The target was a histidine kinase from Rhizobium, possibly a single domain of it: MRQKTLQSTSAPEADTVTDRLVIASRYSECLRRLSRTAERVRHADLATVLMEVARCIDRMRDDIAVNDDGTEVLRRAARLIGTVERLVDREAKTSFLH

The starting binder was an antibody Fv: VH: EVQLVQSGAEVKKPGASVKVSCKASGYTFTDYFMHWVRQAPGQGLEWIGGINPDSGFTKYRRKFQGRVTMTADTSTSTVYMELSSLRSEDTAVYYCTRNIPLGLFLYLGYWGQGTLVTVSS VL: DVQVTQSPSSLSASVGDRVTITCRSSQSLISIYIYDFLSWYLHKPGKAPQLLIYGASTRASGVPDRFSGSGSGTDFTLTISSLQPEDFATYYCLQGFLFTGTFGQGTKVEIK

Folding the sequences together gives this model.
């Protein structure tokens, strides 16, 4: 099925929509995993926040896919994931060695 | 279209509590966080906290932790902010404000009209 | 925990002037990693604040293109390329951190 648009830059192509849906689901799953790890290293506040971000991405998944601003949401989520991975992995490794 | 309508002005004595309401319309209430921001006379804007009406998740600025409670009533599309142990420094205009669309983070695009809370002896 | 400082606290300028306002956040571990959550607001007496810029550099709907935002890390700038009479207001940055945020102390722009 092909979408016809009236020369609008706000309506992304079907491939872009599919890619955003997949990425949003992956980022939500990553955030949930990081939330569980944060809980294990006794960062309960961070764990709660990460779970809520994952929940928000799930809720807005379709909106992320179809809006031009959705790419920016996913980029910021990716940055959050990378930052938290480095922090949580450091804490988990330190706790294990001590 | 999006409207946030707040309850009326309040006058309170030190030590009392105040509960300000914010009724939302023109959008799906549970899809967006609601935040509260205040401005004391001659002062700047101050973020107080926020609530996700869908889950009940809340975060408060540290200085208000223990004195502020935010709740949401999905049946009336209304958010409440209750501030206890009031002091004269709590005299301010209180705003409810909502995120912009796709605002995963704190981007406050819609604002209520403000509620003046006066704390005096 | 995070401190946010705006500069200057106030300024006077003429219509047509280029105005710049800066916003700087104190260092914290979490803020260093997620500093792109900055927004700018305009506030006039008797009115609710108005969102101008989000994501450090994206103009909100309906905001004139004379307003622009830039910066990254802990340092951000709002620029008004040609000040208009309606731009007399107090301007605030908001530094957000995972559902929380801190406003700068504000910059009052007065038109000569």
């Amino acid at each position: 099925m092909r979408q016809k648009t009236l020369q609008s830059t706000s309506a992304p192509e079907a491939d872009t929509v599919t890619d955003r849906l997949v990425i949003a689901s992956r980022y939500s799953e990553c955030l949930r995993r990081l939330s569980r790890t944060a809980e294990r290293v006794r960062h309960a506040d961070l764990a709660t926040v990460l779970m809520e971000v994952a929940r928000c991405i799930d809720r807005m998944r379709d909106d992320i896919a179809v809006n031009d601003d959705g790419t920016e949401v996913l980029r910021r989520a990716a940055r959050l994931i990378g930052t938290v991975e480095r922090l949580v992995d450091r804490e988990a490794k330190t706790s294990f060695l001590h | 279209e999006v409207q946030l309508v707040q309850s009326g002005a309040e006058v309170k004595k030190p030590g009392a509590s105040v509960k300000v309401s914010c009724k939302a319309s023109g959008y799906t209430f549970t899809d967006y966080f609601m935040h509260w921001v205040r401005q004391a006379p001659g002062q700047g804007l101050e973020w107080i906290g926020g609530i996700n009406p869908d889950s009940g998740f809340t975060k408060y600025r540290r200085k208000f932790q223990g004195r502020v409670t935010m709740t949401a009533d999905t049946s009336t599309s209304t958010v409440y902010m209750e501030l206890s142990s009031l002091r004269s420094e709590d005299t301010a205009v209180y705003y409810c404000t909502r995120n912009i669309p796709l605002g995963l983070f704190l981007y406050l695009g819609y604002w209520g009209q403000g509620t003046l809370v006066t704390v005096s002896s | 925990d995070v401190q946010v400082t705006q500069s200057p606290s106030s300024l006077s300028a003429s219509v047509g002037d280029r105005v710049t306002i800066t916003c700087r956040s104190s260092q914290s571990l979490i803020s260093i990693y997620i500093y792109d959550f900055l927004s700018w607001y305009l506030h006039k007496p008797g009115k609710a604040p108005q969102l101008l810029i989000y994501g450090a550099s994206t103009r909100a709907s309906g905001v004139p293109d004379r307003f622009s935002g830039s910066g990254s890390g802990t340092d951000f700038t709002l620029t008004i390329s040609s000040l208009q009479p309606e731009d007399f207001a107090t301007y605030y940055c908001l530094q957000g951190f995972l559902f929380t945020g801190t406003f700068g102390q504000g910059t009052k722009v007065e038109i000569k």

The site was mostly helical, with a hydrophobic patch (Val49, Val53, Cys56, Met60) among charged residues (Glu52, Arg55, Arg59, Asp69, Arg76, Arg79). Binder residues always carry VH or VL here, and unlabelled residues are the target's. Numbering is sequential along each chain, not an antibody scheme. Every structure and binding outcome below was computed, not measured. Each mutant was built on and compared with the baseline, the best design so far.

## Mutant 1

VH D31V/VL Y33L replaced a CDR-H1 aspartate salt-bridged to Arg59 and a CDR-L1 tyrosine resting on Thr83. This mutant was predicted to bind more loosely. It could not be placed reliably; the missing charge and the missing ring were both plausible causes.

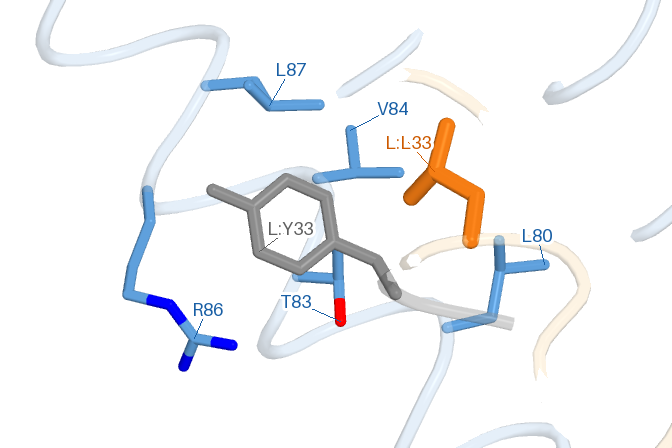
VL Y33L near Thr83 and Leu87, with the old side chain gray, the new one orange and target residues blue. Only one of the repeated predictions is pictured each time, with dashes for its possible hydrogen bonds; some don't hold up in repeat predictions, and the text doesn't count them.

## Mutant 2

VH F33Y/D54L changed a CDR-H1 ring lying against Glu52 and Cys56 and a CDR-H2 aspartate paired with Arg55 and Arg59. The computed outcome was a large loss of binding, with no trustworthy pose. Leucine cannot form those salt bridges, though the added hydroxyl may also have hurt.

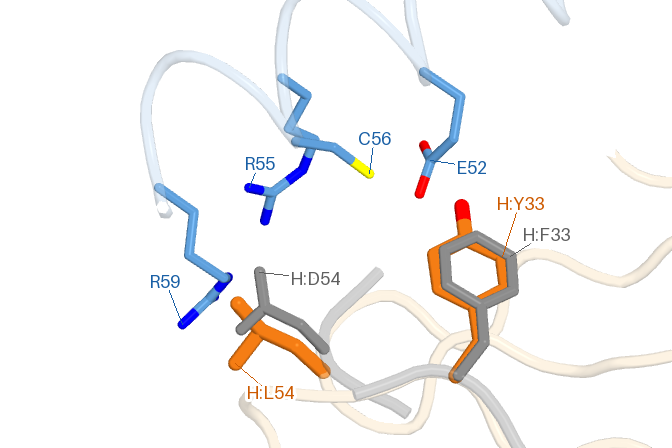
VH F33Y/D54L laid onto the earlier pose, beside Glu52, Arg55, Cys56 and Arg59.

## Mutant 3

VH F57Y/Y107P altered a CDR-H2 ring against Thr48 and Glu52 and a CDR-H3 tyrosine grazing Arg76. Predicted binding got worse, and the pose became uncertain. Proline may have distorted CDR-H3, or the hydroxyl may have fitted poorly.

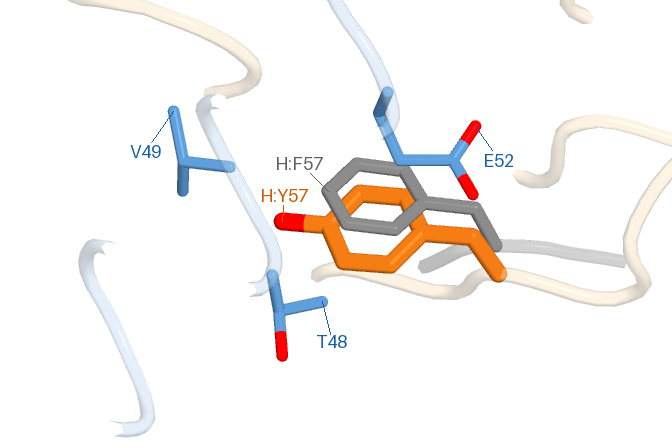
VH F57Y beside Thr48, Val49 and Glu52.

## Mutant 4

VH N52Y replaced a CDR-H2 asparagine hydrogen-bonded to the target's Glu52. The substitution sharply reduced predicted affinity and left no dependable pose. A bulky ring probably could not fit where the short amide had reached its partner.

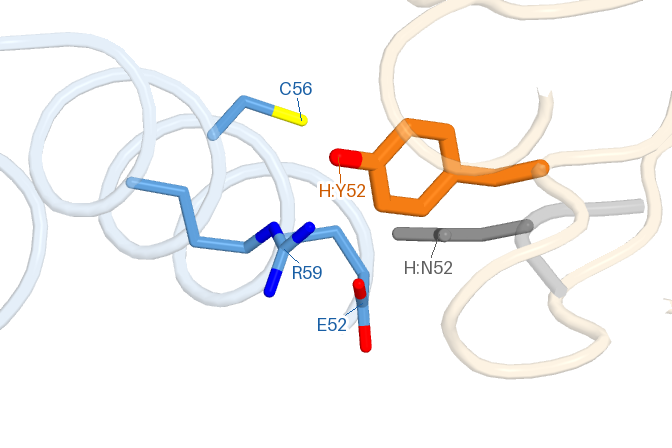
VH N52Y beside the target's Glu52, Cys56 and Arg59.

## Mutant 5

VH S55P/VL F99P changed a CDR-H2 serine that hydrogen-bonded to Glu52 and touched Arg55, and a CDR-L3 ring covering Val49, Glu52 and Val53. The modelled interface was far worse than the baseline's, with no clear placement. Both side chains were lost, and either proline could have bent its loop.

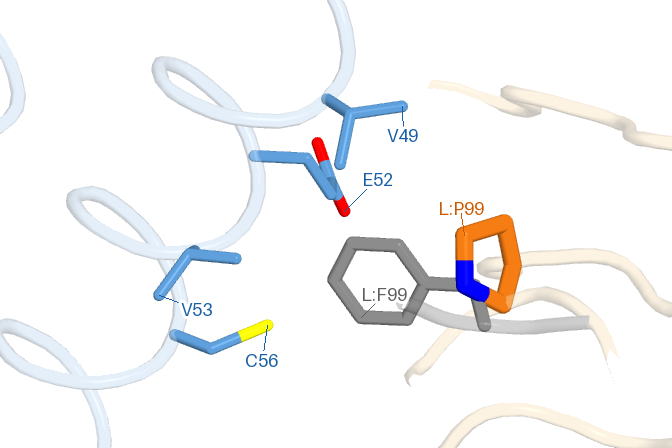
VL F99P laid onto the earlier pose, beside Val49, Glu52, Val53 and Cys56.

## Mutant 6

VH S55Q/VL Y35W enlarged that same serine and a CDR-L1 tyrosine that brushed Arg79. The mutant was predicted to bind far more loosely. No convincing complex emerged, so crowding at either position was only a guess.

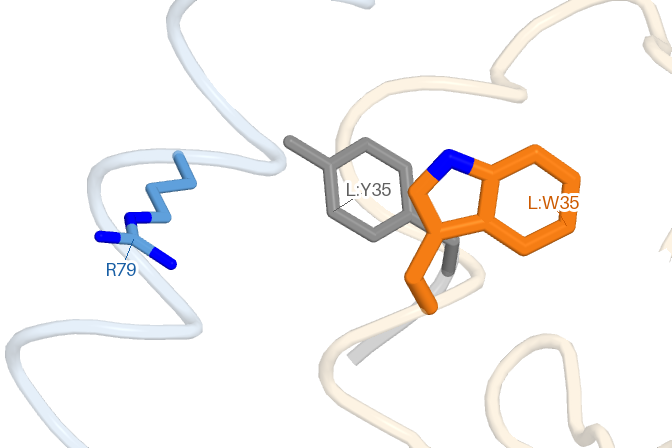
VL Y35W beside Arg79.

## Mutant 7

VL Y54R replaced a framework tyrosine hydrogen-bonded to Asp69, in a target loop. The outcome was a predicted gain in binding, and this mutant became the baseline. Arginine formed a salt bridge with Asp69, suggesting that this carboxylate was better served by a positive charge than by a neutral hydroxyl.

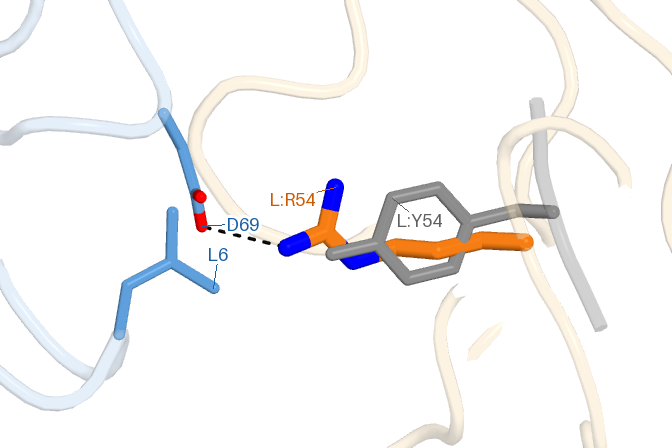
VL Y54R with Asp69 and Leu6.

## Mutant 8

VH D31W/P101Y changed the aspartate, now only skimming Arg59, and a CDR-H3 proline without a lasting contact. Modelled binding got worse. In a shifted pose, tryptophan met Met60 and Asp63, and tyrosine met Asp69 and Val73. However, VL Arg54 lost its bridge to Asp69 and approached the like-charged Arg76, which probably outweighed the new packing.

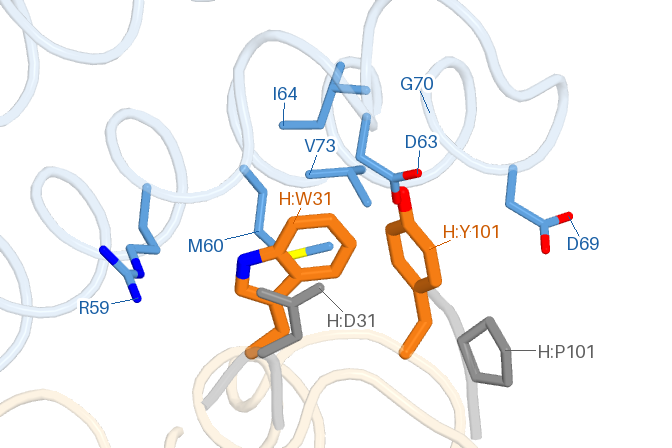
VH D31W/P101Y near Met60, Asp63, Asp69 and Val73, with the old binder laid onto the new pose.

## Mutant 9

VH S55D/Y110T replaced the serine bonded to Glu52 and a CDR-H3 tyrosine lacking a regular partner. The pair greatly reduced predicted affinity. There was no reliable pose to inspect, but an aspartate beside Glu52 would likely be repelled.

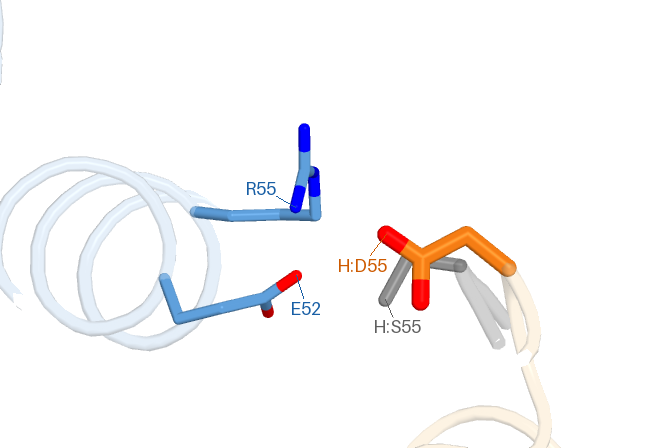
VH S55D laid onto the earlier pose, beside Glu52 and Arg55.

## Mutant 10

VH D31W/K59Y put aromatics in place of the aspartate skimming Arg59 and a CDR-H2 lysine grazing Val49. The computed interface was much poorer than the baseline's, and its geometry was unresolved. Such faint original contacts did not explain so large a drop.

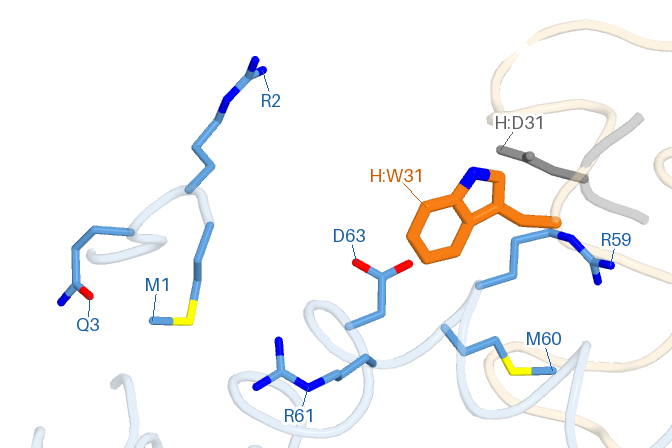
VH D31W near Arg59, Met60, Arg61 and Asp63.

## Mutant 11

VL I30Y/G96E changed residues in CDR-L1 and CDR-L3, neither of which consistently touched the target. The mutant was predicted to bind more tightly and became the baseline. The pose shifted, VH Ser55 left Arg55, and VL Phe99 left Cys56. Neither new side chain found a steady partner, so the contacts did not explain the gain.

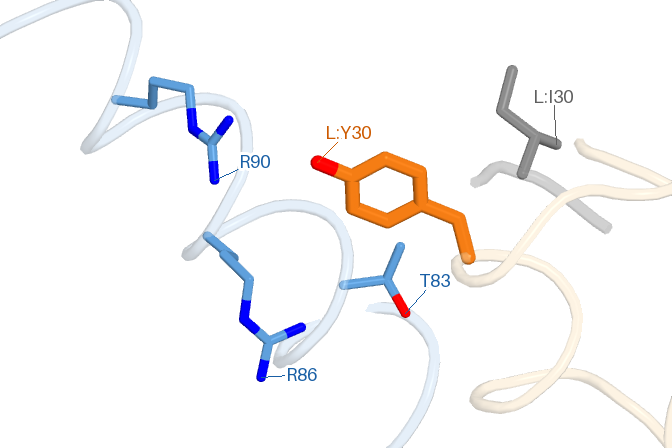
VL I30Y near Thr83, Arg86 and Arg90, with the old binder laid onto the new pose.

## Mutant 12

VH D31T/F57Q replaced the aspartate, again salt-bridged to Arg59, and the ring over Thr48, Val49 and Glu52. The outcome was a steep loss of predicted binding, without a credible pose. Neutral polar side chains probably could not stand in for the charge, the ring or both.

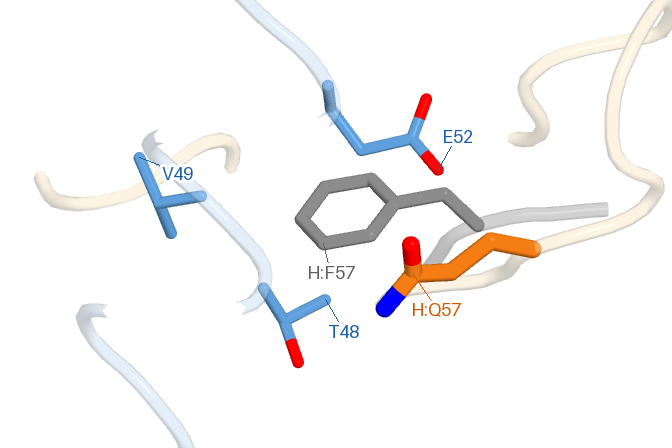
VH F57Q beside Thr48, Val49 and Glu52.

## Mutant 13

VH L102Y/VL Y33D changed a CDR-H3 leucine against Asp63, Ile64, Asn67 and Asp69, and a tyrosine just reaching Arg79 and Thr83. Predicted binding got better, and both edits entered the baseline.

VH Tyr102 lay against Met60, Asp63, Asp69 and Val73, while VL Asp33 remained peripheral. Elsewhere, VH Leu104 gained a backbone hydrogen bond to Arg76, VH Phe105 reached Glu72, and VL Tyr30 reached Leu87. Tyrosine plausibly suited this mixed greasy and polar surface, although an acid near Arg79 may also have helped.

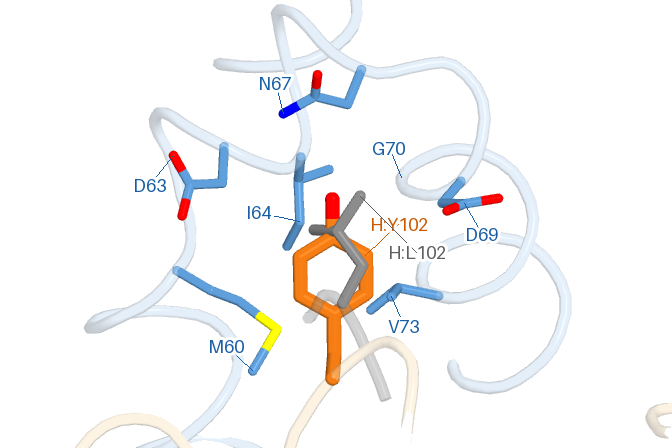
VH L102Y among Met60, Asp63, Ile64, Asn67, Asp69 and Val73.

## Mutant 14

VH P101H/VL F99S replaced the proline, now against Asp69, and the ring covering Val49, Glu52 and Val53. The modelled interface fell far below the baseline's, with no settled pose. Serine may have left the valines uncovered, or histidine may have disturbed CDR-H3.

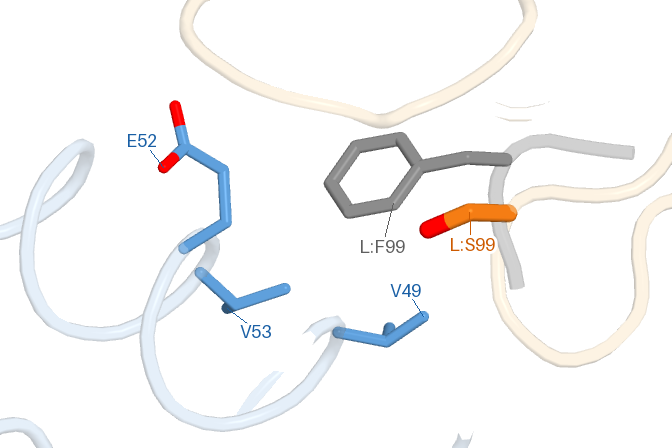
VL F99S beside Val49, Glu52 and Val53.

## Mutant 15

VL L38V shortened a CDR-L1 leucine with no persistent target contact. The mutant was predicted to bind about as well as the baseline, which was kept. Valine also stayed off the target, probably explaining the tolerance, although the backbone bond between VH Leu104 and Arg76 disappeared.

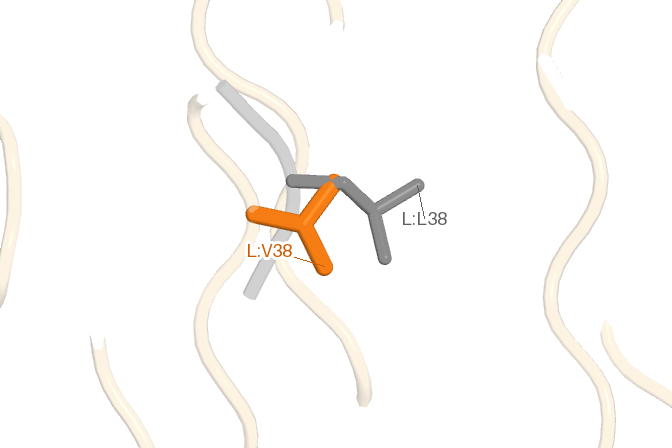
VL L38V, with no target residue close enough to draw.

## Mutant 16

VH F33R/L104V changed the ring on Cys56 and a CDR-H3 leucine against Val53, Cys56 and Met60. The computed outcome was a loss of binding. Arginine formed a salt bridge with Glu52, and valine traded Met60 for Val73 while keeping the backbone bond to Arg76. The new charge pair may not have repaid the loss of hydrophobic bulk.

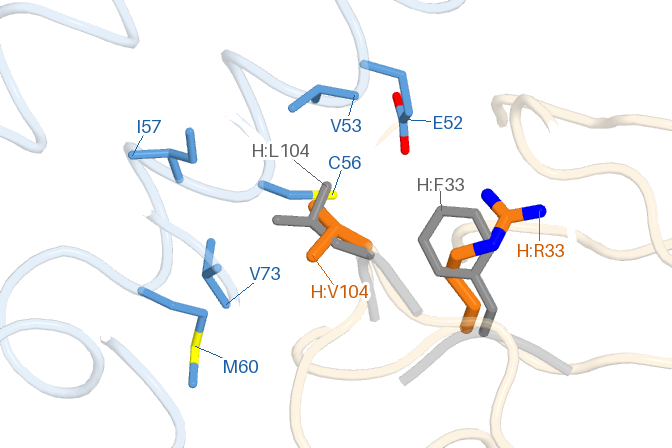
VH F33R/L104V near Glu52, Val53, Cys56, Met60 and Val73.

## Mutant 17

VL D33E lengthened the aspartate that lightly touched Arg79 and Thr83. Predicted binding stayed about where it was, and the baseline stood. Glutamate held no steady contact, and VH Leu104 lost its backbone bond to Arg76. Acid length seemed to matter little at this edge.

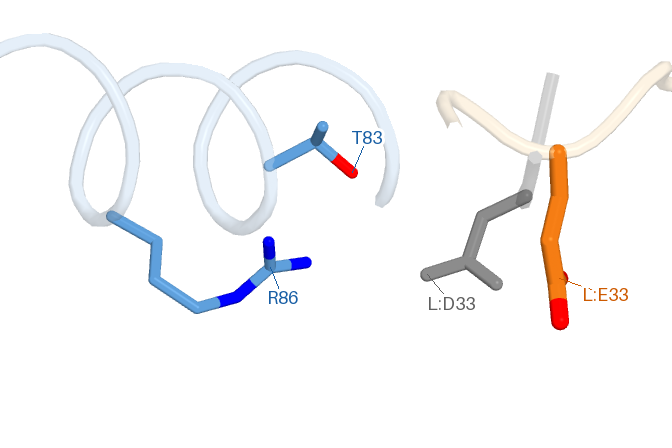
VL D33E near Thr83 and Arg86.

## Mutant 18

VH F57K replaced the ring over Thr48, Val49 and Glu52. The substitution strongly reduced predicted affinity, and the binder could not be placed with confidence. Although Glu52 offered lysine an opposite charge, this position apparently needed a broad nonpolar face.

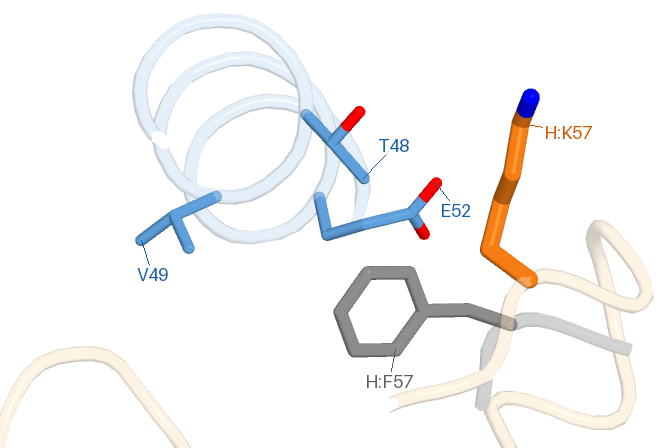
VH F57K beside Thr48, Val49 and Glu52.

## The resulting design

The best design was mutant 13, carrying VH L102Y and VL I30Y/Y33D/Y54R/G96E: VH: EVQLVQSGAEVKKPGASVKVSCKASGYTFTDYFMHWVRQAPGQGLEWIGGINPDSGFTKYRRKFQGRVTMTADTSTSTVYMELSSLRSEDTAVYYCTRNIPYGLFLYLGYWGQGTLVTVSS VL: DVQVTQSPSSLSASVGDRVTITCRSSQSLYSIDIYDFLSWYLHKPGKAPQLLIRGASTRASGVPDRFSGSGSGTDFTLTISSLQPEDFATYYCLQEFLFTGTFGQGTKVEIK

It was predicted to bind far better than the starting Fv, with moderate confidence in the interface. In this model, VL Arg54 bridged both Asp69 and Glu72, VL Glu96 paired with Arg76, and VL Tyr30 lay against Leu46 and Leu87.

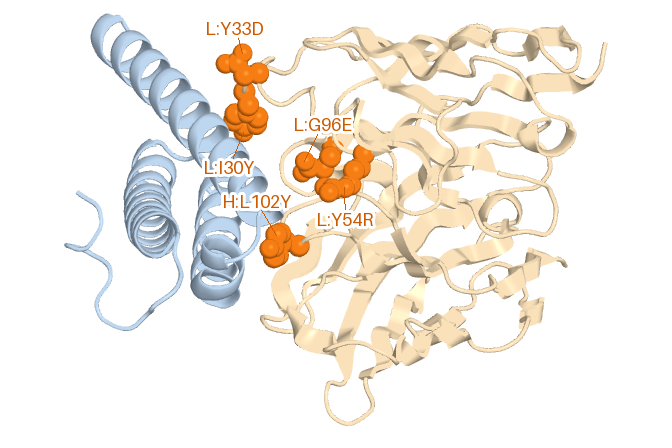
The final complex, with the target pale blue, the binder pale orange and side chains changed from the start as orange spheres.

## What this target wants

The predictions favored large hydrophobic side chains along the helix from Thr48 to Met60: VH Phe33, VH Phe57, VH Leu104 and VL Phe99, with VH Tyr102 extending to Val73. Around these they favored complementary charges: VH Asp31 and VH Asp54 at the Arg55 and Arg59 patch, VL Glu96 at Arg76, VL Asp36 at Arg79, and VL Arg54 at Asp69. The target's Glu52 was best met by the small hydrogen-bonding VH Asn52 and VH Ser55.

Single edits supported VH Asn52, VH Phe57 and VL Arg54 most directly; the other preferences were inferred from paired edits or contacts. The predictions argued against bulk or negative charge in place of the small partners of Glu52, new prolines in binding loops, removing acids that face arginines, and giving up aromatic packing for a possible salt bridge.